Antibody recognition of a DUF985 domain-containing protein

The target was a DUF985 domain-containing protein from Ignavibacteriota, and the sequence used may represent just one domain of it.

Target sequence: MKAEDWKKKLDLTPHPEGGYFKEVYRSNDFIKREGLPERYKSSRVFGTSIYFLLEGNQFSTFHKLESDETWHFYDGCSITIHMINQNGDYSFVRLGKSDDENEVLQFTIPRNTWFAAAPDNSESFSLVGCSVYPGFDFEDFKMGNQKELTEFFPQHQSLIKKFTKG

The binder was an antibody Fv, made of VH and VL, with this starting sequence: VH: EVQLVQSGAEVKKPGSSVKVSCKASGGTLSSLVTSWVRQAPGQGLEWMGGYFRTILSANYAQKFQGRVTITADESTSTAYMELSSLRSEDTAVYYCARYGHPDDDDDDDDDGIKDYWGQGTLVTVSS VL: DIQMTQSPSSLSASVGDRVTITCRASQSASHRLNWYQQKPGKAPKLLIYDVDSLKSGVPSRFSGSGSGTDFTLTISSLQPEDFATYYCQQILYFTFTFGQGTKLEIK

Here is the predicted structure of the unmutated complex.
Amino acid sequence: MKAEDWKKKLDLTPHPEGGYFKEVYRSNDFIKREGLPERYKSSRVFGTSIYFLLEGNQFSTFHKLESDETWHFYDGCSITIHMINQNGDYSFVRLGKSDDENEVLQFTIPRNTWFAAAPDNSESFSLVGCSVYPGFDFEDFKMGNQKELTEFFPQHQSLIKKFTKG
Amino acid sequence: EVQLVQSGAEVKKPGSSVKVSCKASGGTLSSLVTSWVRQAPGQGLEWMGGYFRTILSANYAQKFQGRVTITADESTSTAYMELSSLRSEDTAVYYCARYGHPDDDDDDDDDGIKDYWGQGTLVTVSS
Amino acid sequence: DIQMTQSPSSLSASVGDRVTITCRASQSASHRLNWYQQKPGKAPKLLIYDVDSLKSGVPSRFSGSGSGTDFTLTISSLQPEDFATYYCQQILYFTFTFGQGTKLEIK
Repeated sequence: MKAEDWKKKLDLTPHPEGGYFKEVYRSNDFIKREGLPERYKSSRVFGTSIYFLLEGNQFSTFHKLESDETWHFYDGCSITIHMINQNGDYSFVRLGKSDDENEVLQFTIPRNTWFAAAPDNSESFSLVGCSVYPGFDFEDFKMGNQKELTEFFPQHQSLIKKFTKG
Repeated sequence: EVQLVQSGAEVKKPGSSVKVSCKASGGTLSSLVTSWVRQAPGQGLEWMGGYFRTILSANYAQKFQGRVTITADESTSTAYMELSSLRSEDTAVYYCARYGHPDDDDDDDDDGIKDYWGQGTLVTVSS
Repeated sequence: DIQMTQSPSSLSASVGDRVTITCRASQSASHRLNWYQQKPGKAPKLLIYDVDSLKSGVPSRFSGSGSGTDFTLTISSLQPEDFATYYCQQILYFTFTFGQGTKLEIK
């Protein structure tokens, strides 16, 4: 299937970080603030899951969450997740179905990690699932500002410039 | 105490644009979103859009997409809403509202959510 | 956009009455539902956030409940100062929506 077929079948819509998404699960139960770590300033549901699609010429902008997020590879070409931890150390993970590569089918990005992603083939696409625990809330999301990230991590200037809007 | 002070009332002709300002003073606030909400005479509240600090951009209600522009200037603690192609049904009081948490000086007794509203700006659209 | 429908549009009640106002979402608003009170000529005031959390300084006679698509604001013993219009608001994700309002009149 092509990227456009998936967008129609899954009813995907644009996401602020880049690409297209659809939330397919959100817990009906929630945990009050008093039962959560202090970093959460209000209640959160147990978990959320989305479909997420990037076309080969798109990227997920560097962003950070207050919660862990698991990515599951579904279809298309392999996708590389670029990570900068709190200490400024770079690492990456490639998601895909190849049996001969350092490709994994799923990976959990730890909270408080700046990360971006792009498909490895600019003429293809990548479809993944993303799950967040506790569930996604806009209060927990922080999009990276290019100037600020470059000041924090000057050793990664080229990477940050490539995966921020500007 | 944080106060949101909006620009004054305006009378506009159909087809023109209006730009309303909203300045925060009297303290600091780590707002998650600065919303613009309007209320036509005798009508309910209508969310027009907001600037979300978490995505560094504005997002708009579908009804206003293409006519409204929301911006923020962090250096002056001022938000702006511009509505174009004005019609008589755009006559309303326009509010700015900030929703967020107190700065890092949190008291454990705080409810953790702060909600501040400007005084409102009447925009009248008439020939 | 998620549409929010309040019921009733208006009501009249006596001091001491228990009052219930409902809010229905066209699709799930999850737990991200706020209640506001607005008096004539004034900006709205947040009463309850995240379904059932009372804002500091709000009397305990106000309570909220619900999840998903169905939410309720309750005033357990109505007081004269509770005359106002009440709005629900969903704040799930990056597009917010108010209900149309419920006008409460006190006899």

The target's site combined a hydrophobic patch, formed by P16, F136, F138, F141 and M143, with acidic residues such as E23, D137 and E139 and basic ones such as R26, K32, R33 and K41. Here, antibody residues carry the prefix VH or VL and target residues carry none. Numbering is sequential along each chain. All structures and outcomes were computed rather than measured, so every effect on binding should be read as a prediction.

The first mutant combined VH I55V with VL L92R. The isoleucine, in CDR-H2, lay against P16, F141 and M143, while the leucine, in CDR-L3, only grazed R26. This mutant ranked lower, and the starting design remained the parent, the best design so far. Valine kept the same partners, and arginine formed a salt bridge with E23 but came close to R26. Charge repulsion may have contributed, as may a lost contact between VH F52 and F138.

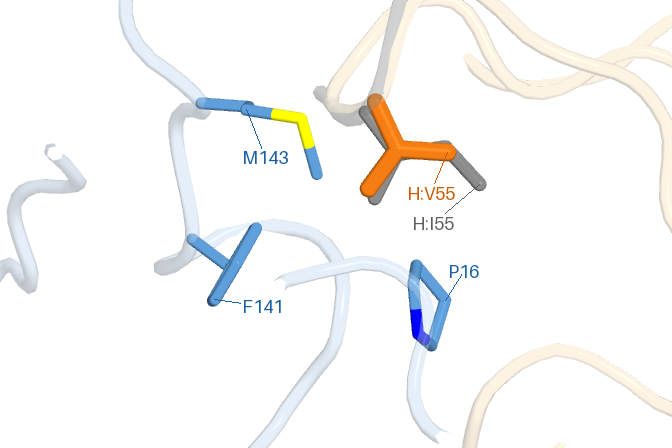
VH I55V is shown with the old side chain in gray, the new one in orange and target residues P16, F141 and M143 in blue. Dashes in these pictures mark polar contacts in a single prediction; the text counts only contacts that most of the models share.

VH L32M changed a CDR-H1 leucine that rested on F138 and E139, and VL D50Q changed a CDR-L2 aspartate that brushed S42 and S43. Together they made a poorer predicted binder and were dropped. Glutamine hydrogen-bonded to both serines, but methionine found no lasting contact. The added polar bonds may have failed to repay the lost packing.

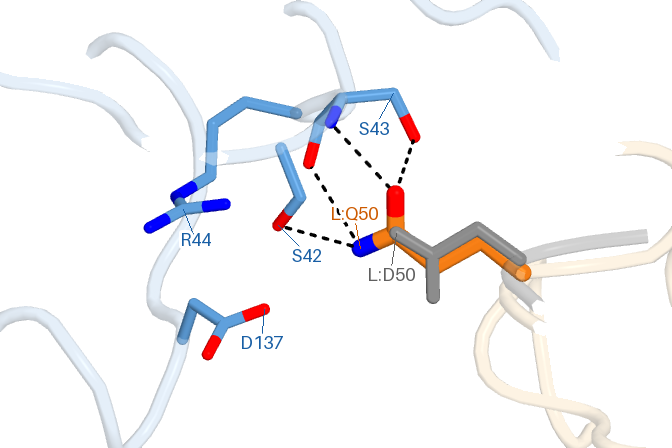
VL D50Q is shown with target residues S42, S43, R44 and D137.

VL F94M replaced a CDR-L3 ring that touched P16, F136 and F138. The mutation was predicted to be helpful and was carried forward. Methionine retained only F138, and neighboring VL Y93 lost touch with F136. The contacts did not explain the gain, although a flexible side chain may have fitted with less strain.

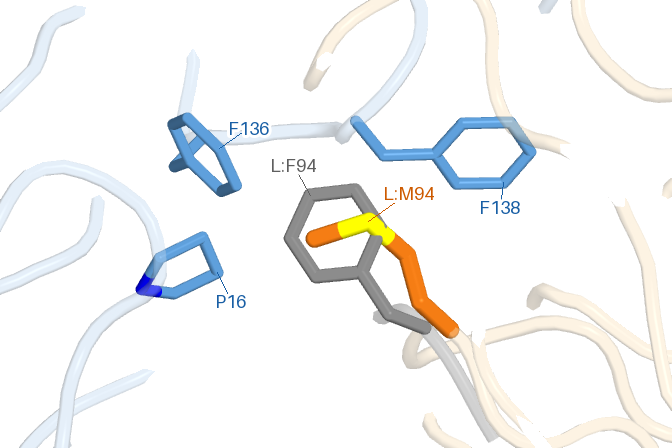
VL F94M appears beside target residues P16, F136 and F138.

In CDR-H3, VH D110E lengthened an acidic residue that scarcely reached R33. The mutant ranked about level with the parent and was not kept. Its new hydrogen bond to R33 came from the backbone, so the longer side chain apparently added little.

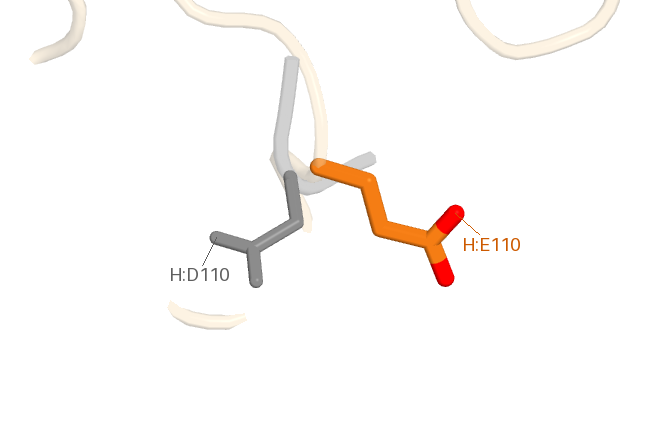
VH D110E is shown with no target residue near enough to draw.

VH I55Y was paired with VH G112P. The isoleucine contacted P16, F141 and M143, and the CDR-H3 glycine lightly touched R33 and K41. By the model, this mutant was more likely to bind, and it became the parent. Tyrosine spanned P16, F138 and F141, proline settled against R33 and K41, and VL M94 moved its contact from F138 to P16. Aromatic packing and a stiffer CDR-H3 were both plausible contributors.

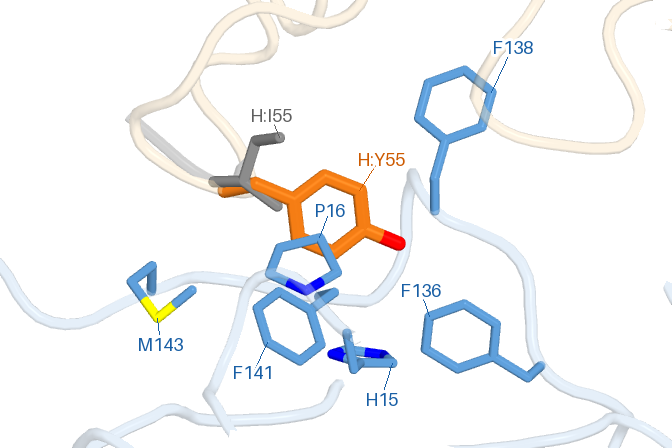
VH I55Y is shown among target residues including P16, F138, F141 and M143.

The next mutant carried the reversion VH Y55I along with VL Y93G, removing one tyrosine from the hydrophobic patch and another that lay against E23 and hydrogen-bonded to it. It ranked far lower, and the parent stood. Isoleucine traded F138 for M143, while glycine left E23 and merely skimmed F138. Besides the lost packing, glycine may have made CDR-L3 too flexible.

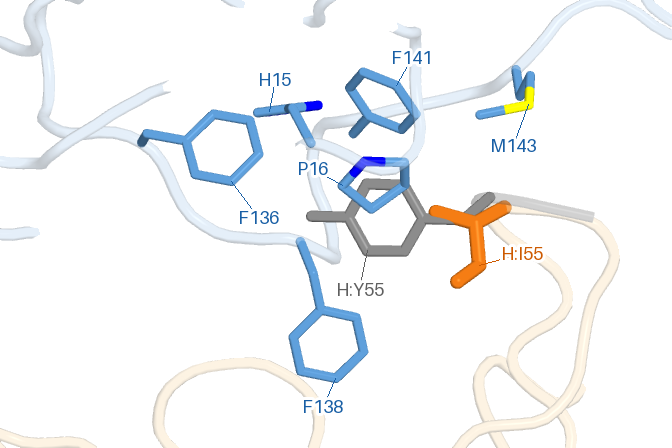
VH Y55I is shown among target residues including P16, F138, F141 and M143.

VH T54N was combined with VL Y93R. The CDR-H2 threonine touched F141 and shared a backbone-to-backbone hydrogen bond with M143, while the tyrosine engaged E23. The result was a better predicted binder and became the new parent. Asparagine kept the backbone bond but released F141, and arginine formed a salt bridge with E23 despite the nearby R26. Elsewhere, VH Y99 gained a hydrogen bond to E139 and VL M94 returned to F138. These adjustments may have helped, but neither mutation could be credited alone.

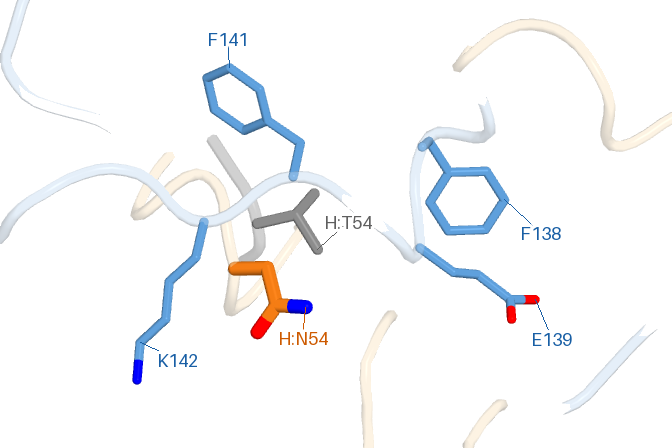
VH T54N appears with target residues F138, E139, F141 and K142.

VH N54F and VH L56F put rings in place of the asparagine bonded to M143 and a leucine lying against M143 and N145. The pair was predicted to be very harmful and was discarded. Both positions kept their contacts, and VH F54 also reached F138 and F141, but VH V33, VH F52 and VH Y55 all lost F138. The added bulk probably displaced residues that had fitted well.

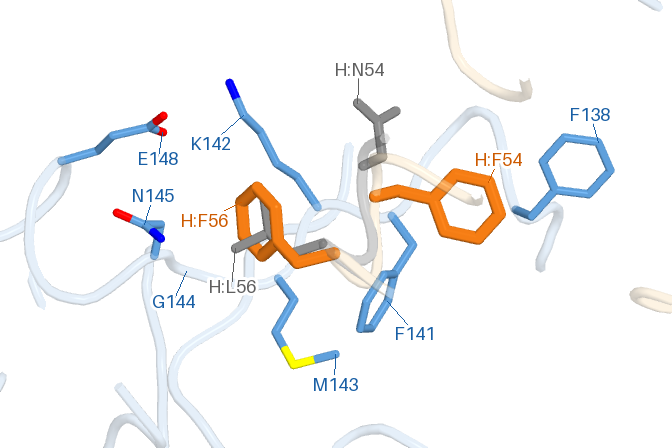
VH N54F and VH L56F are shown with target residues including F138, F141, M143 and N145.

VH V33P altered a CDR-H1 valine that touched F138, and VL D50R replaced the aspartate, which in this parent hydrogen-bonded to the S43 backbone. The model judged the mutant less likely to bind, so the parent stayed. Proline hardly reached F138, arginine leaned on S42, and E139 lost its packing with VH L32 and its hydrogen bonds with VH Y99 and VH H101. Disruption around F138 and E139 was a likely cause.

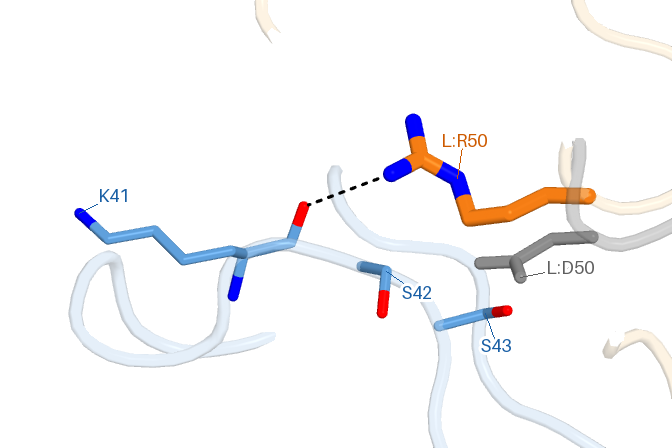
VL D50R appears beside target residues K41, S42 and S43.

VL R93K exchanged the arginine paired with E23 for another basic residue. The change was predicted to be harmless but no improvement, and arginine was retained. Lysine made no persistent target contact. The salt bridge therefore seemed worth little overall, perhaps because repulsion from R26 offset it.

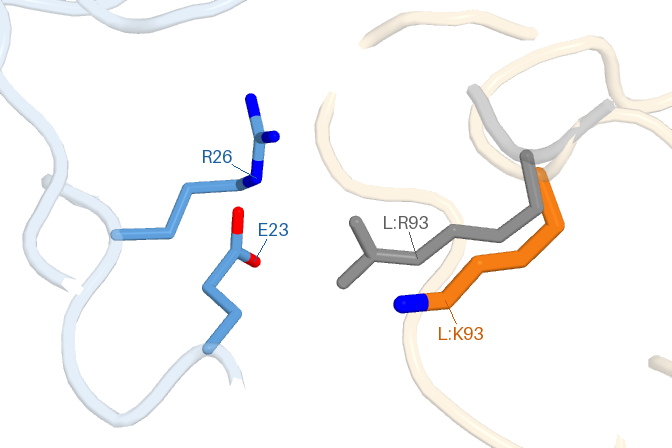
VL R93K is shown with target residues E23 and R26.

VH Y55I was then tried alone, removing the ring that lay across P16, F138 and F141. This gave a poorer predicted binder, and tyrosine stayed. Isoleucine held P16 and F141 but missed F138, suggesting that the reach of the ring mattered. The drop was smaller than when VL Y93G accompanied it, which hinted at a separate cost of that glycine, although the parents differed.

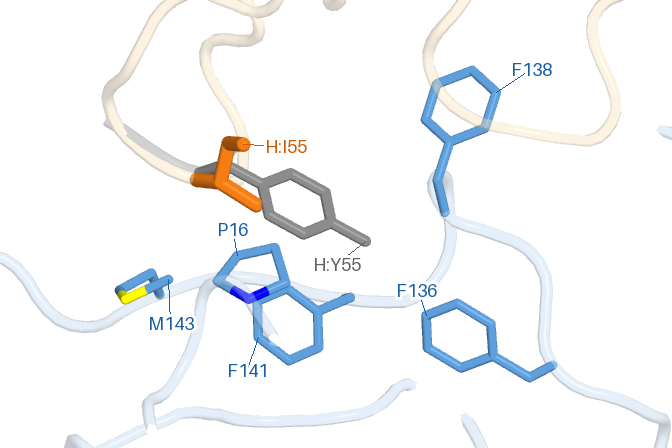
VH Y55I appears with target residues P16, F136, F138, F141 and M143.

VL H31M replaced a CDR-L1 histidine resting on F30, and VL D52Y replaced a CDR-L2 aspartate that formed a salt bridge with K32. The mutant was about as likely to bind, by the model, and was not adopted. Methionine still touched F30, and tyrosine lay against K32, where packing may have substituted for charge pairing.

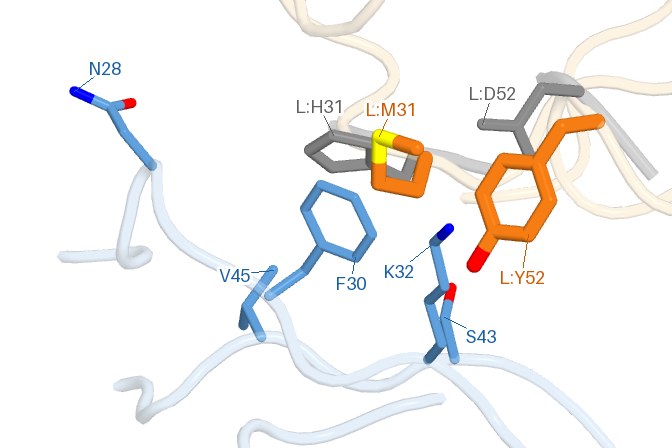
VL H31M and VL D52Y are shown with target residues including F30, K32, S43 and V45.

VH Y55W enlarged the ring on P16, F138 and F141, while VH L56I reshaped the leucine on M143 and N145. This mutant ranked far below the parent and was set aside. Tryptophan made only glancing contact with F138, isoleucine kept just M143, and E139 lost its contacts with VH L32 and VH Y99. The larger ring, the branch near the backbone or both may have spoiled the fit of CDR-H2.

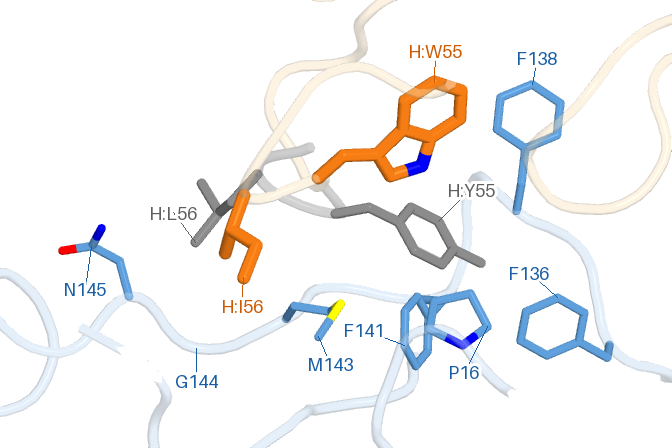
VH Y55W and VH L56I appear with target residues including P16, F138, F141, M143 and N145.

VL K55L changed a CDR-L2 lysine with no stable target contact, and VL R93Y reverted the arginine that paired with E23. Predicted binding was about unchanged, and the parent was kept. Leucine also stayed off the target, while tyrosine again touched and hydrogen-bonded to E23. Unless leucine masked a loss, this pointed to VH T54N as the likelier source of the earlier gain.

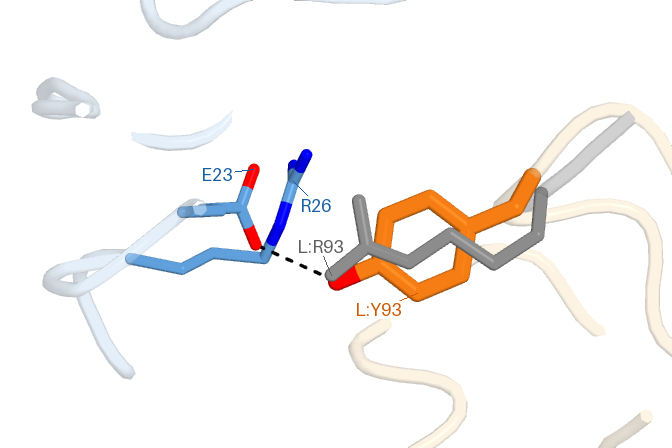
VL R93Y is shown beside target residues E23 and R26.

VH F52Q removed a CDR-H2 ring from F138, and VH N54G replaced the asparagine whose backbone bonded to M143. The outcome was a far poorer predicted binder, which was rejected. The antibody shifted on the target, both new residues made only faint contacts, and the backbone bond disappeared. VH Y55 also lost F138. A missing hydrophobic anchor and a looser backbone could each have unseated the loop.

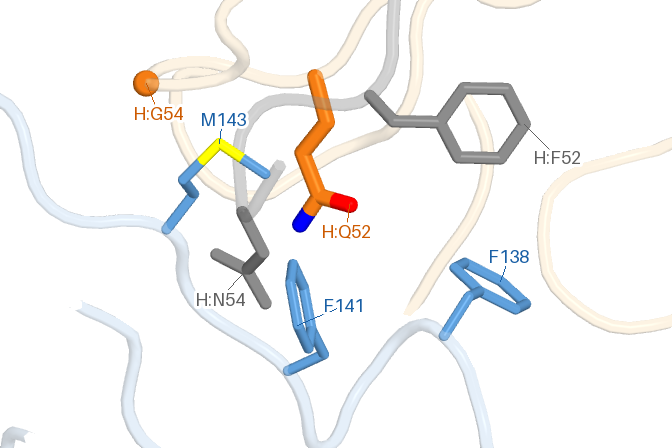
VH F52Q and VH N54G are shown with target residues F138, F141 and M143, with the old binder laid onto the new pose.

VH L56H put a polar ring in place of the leucine against M143 and N145. It ranked about the same as the parent and was not carried forward. Histidine kept both partners and added a hydrogen bond to the M143 backbone, a gain perhaps balanced by the cost of shedding water.

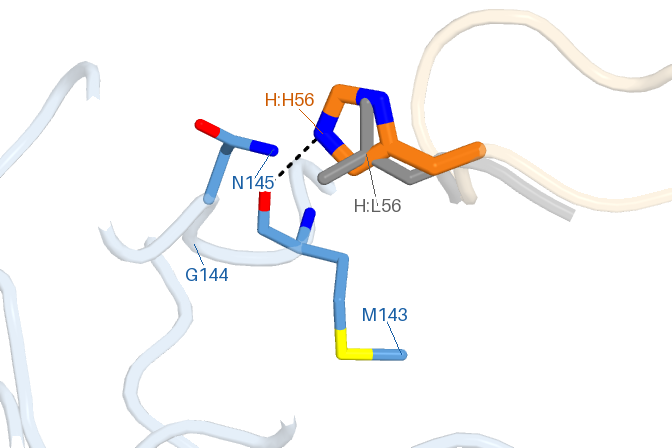
VH L56H appears with target residues M143, G144 and N145.

The best design overall carried VH T54N, VH I55Y, VH G112P, VL Y93R and VL F94M. It was a far better predicted binder than the starting design, and its interface was modeled with confidence.

Final sequence: VH: EVQLVQSGAEVKKPGSSVKVSCKASGGTLSSLVTSWVRQAPGQGLEWMGGYFRNYLSANYAQKFQGRVTITADESTSTAYMELSSLRSEDTAVYYCARYGHPDDDDDDDDDPIKDYWGQGTLVTVSS VL: DIQMTQSPSSLSASVGDRVTITCRASQSASHRLNWYQQKPGKAPKLLIYDVDSLKSGVPSRFSGSGSGTDFTLTISSLQPEDFATYYCQQILRMTFTFGQGTKLEIK

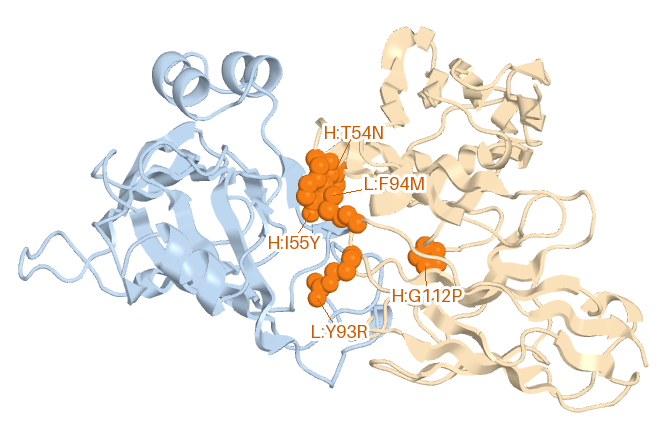
The whole final complex is shown with the target in pale blue, the binder in pale orange and the side chains that differ from the start as orange spheres.

The predictions favored, above all, a close hydrophobic fit around the target's F138, supplied by VH V33, VH F52, VH Y55, VL M94 and VL F96. Single mutations supported tyrosine over isoleucine at VH 55 and methionine over phenylalanine at VL 94. The favored interface also had a modest side chain at VH 54 with its backbone bonded to M143, proline at VH 112 against R33, and VH L32, VH Y99, VH H101 and VL R32 gathered around E139.

Other positions were more permissive in the model. VL 93 accepted arginine, lysine or tyrosine, VH 56 accepted leucine or histidine, and the salt bridges to E23 and K32 appeared replaceable. The changes to avoid, judged from paired mutations, were oversized rings in CDR-H2, glycine at VH 54 or VL 93, and substitutions that drew VH 32, VH 33 or VH 52 away from the target. New contacts elsewhere did not rescue predicted binding once the fit around F138 and E139 had been disrupted.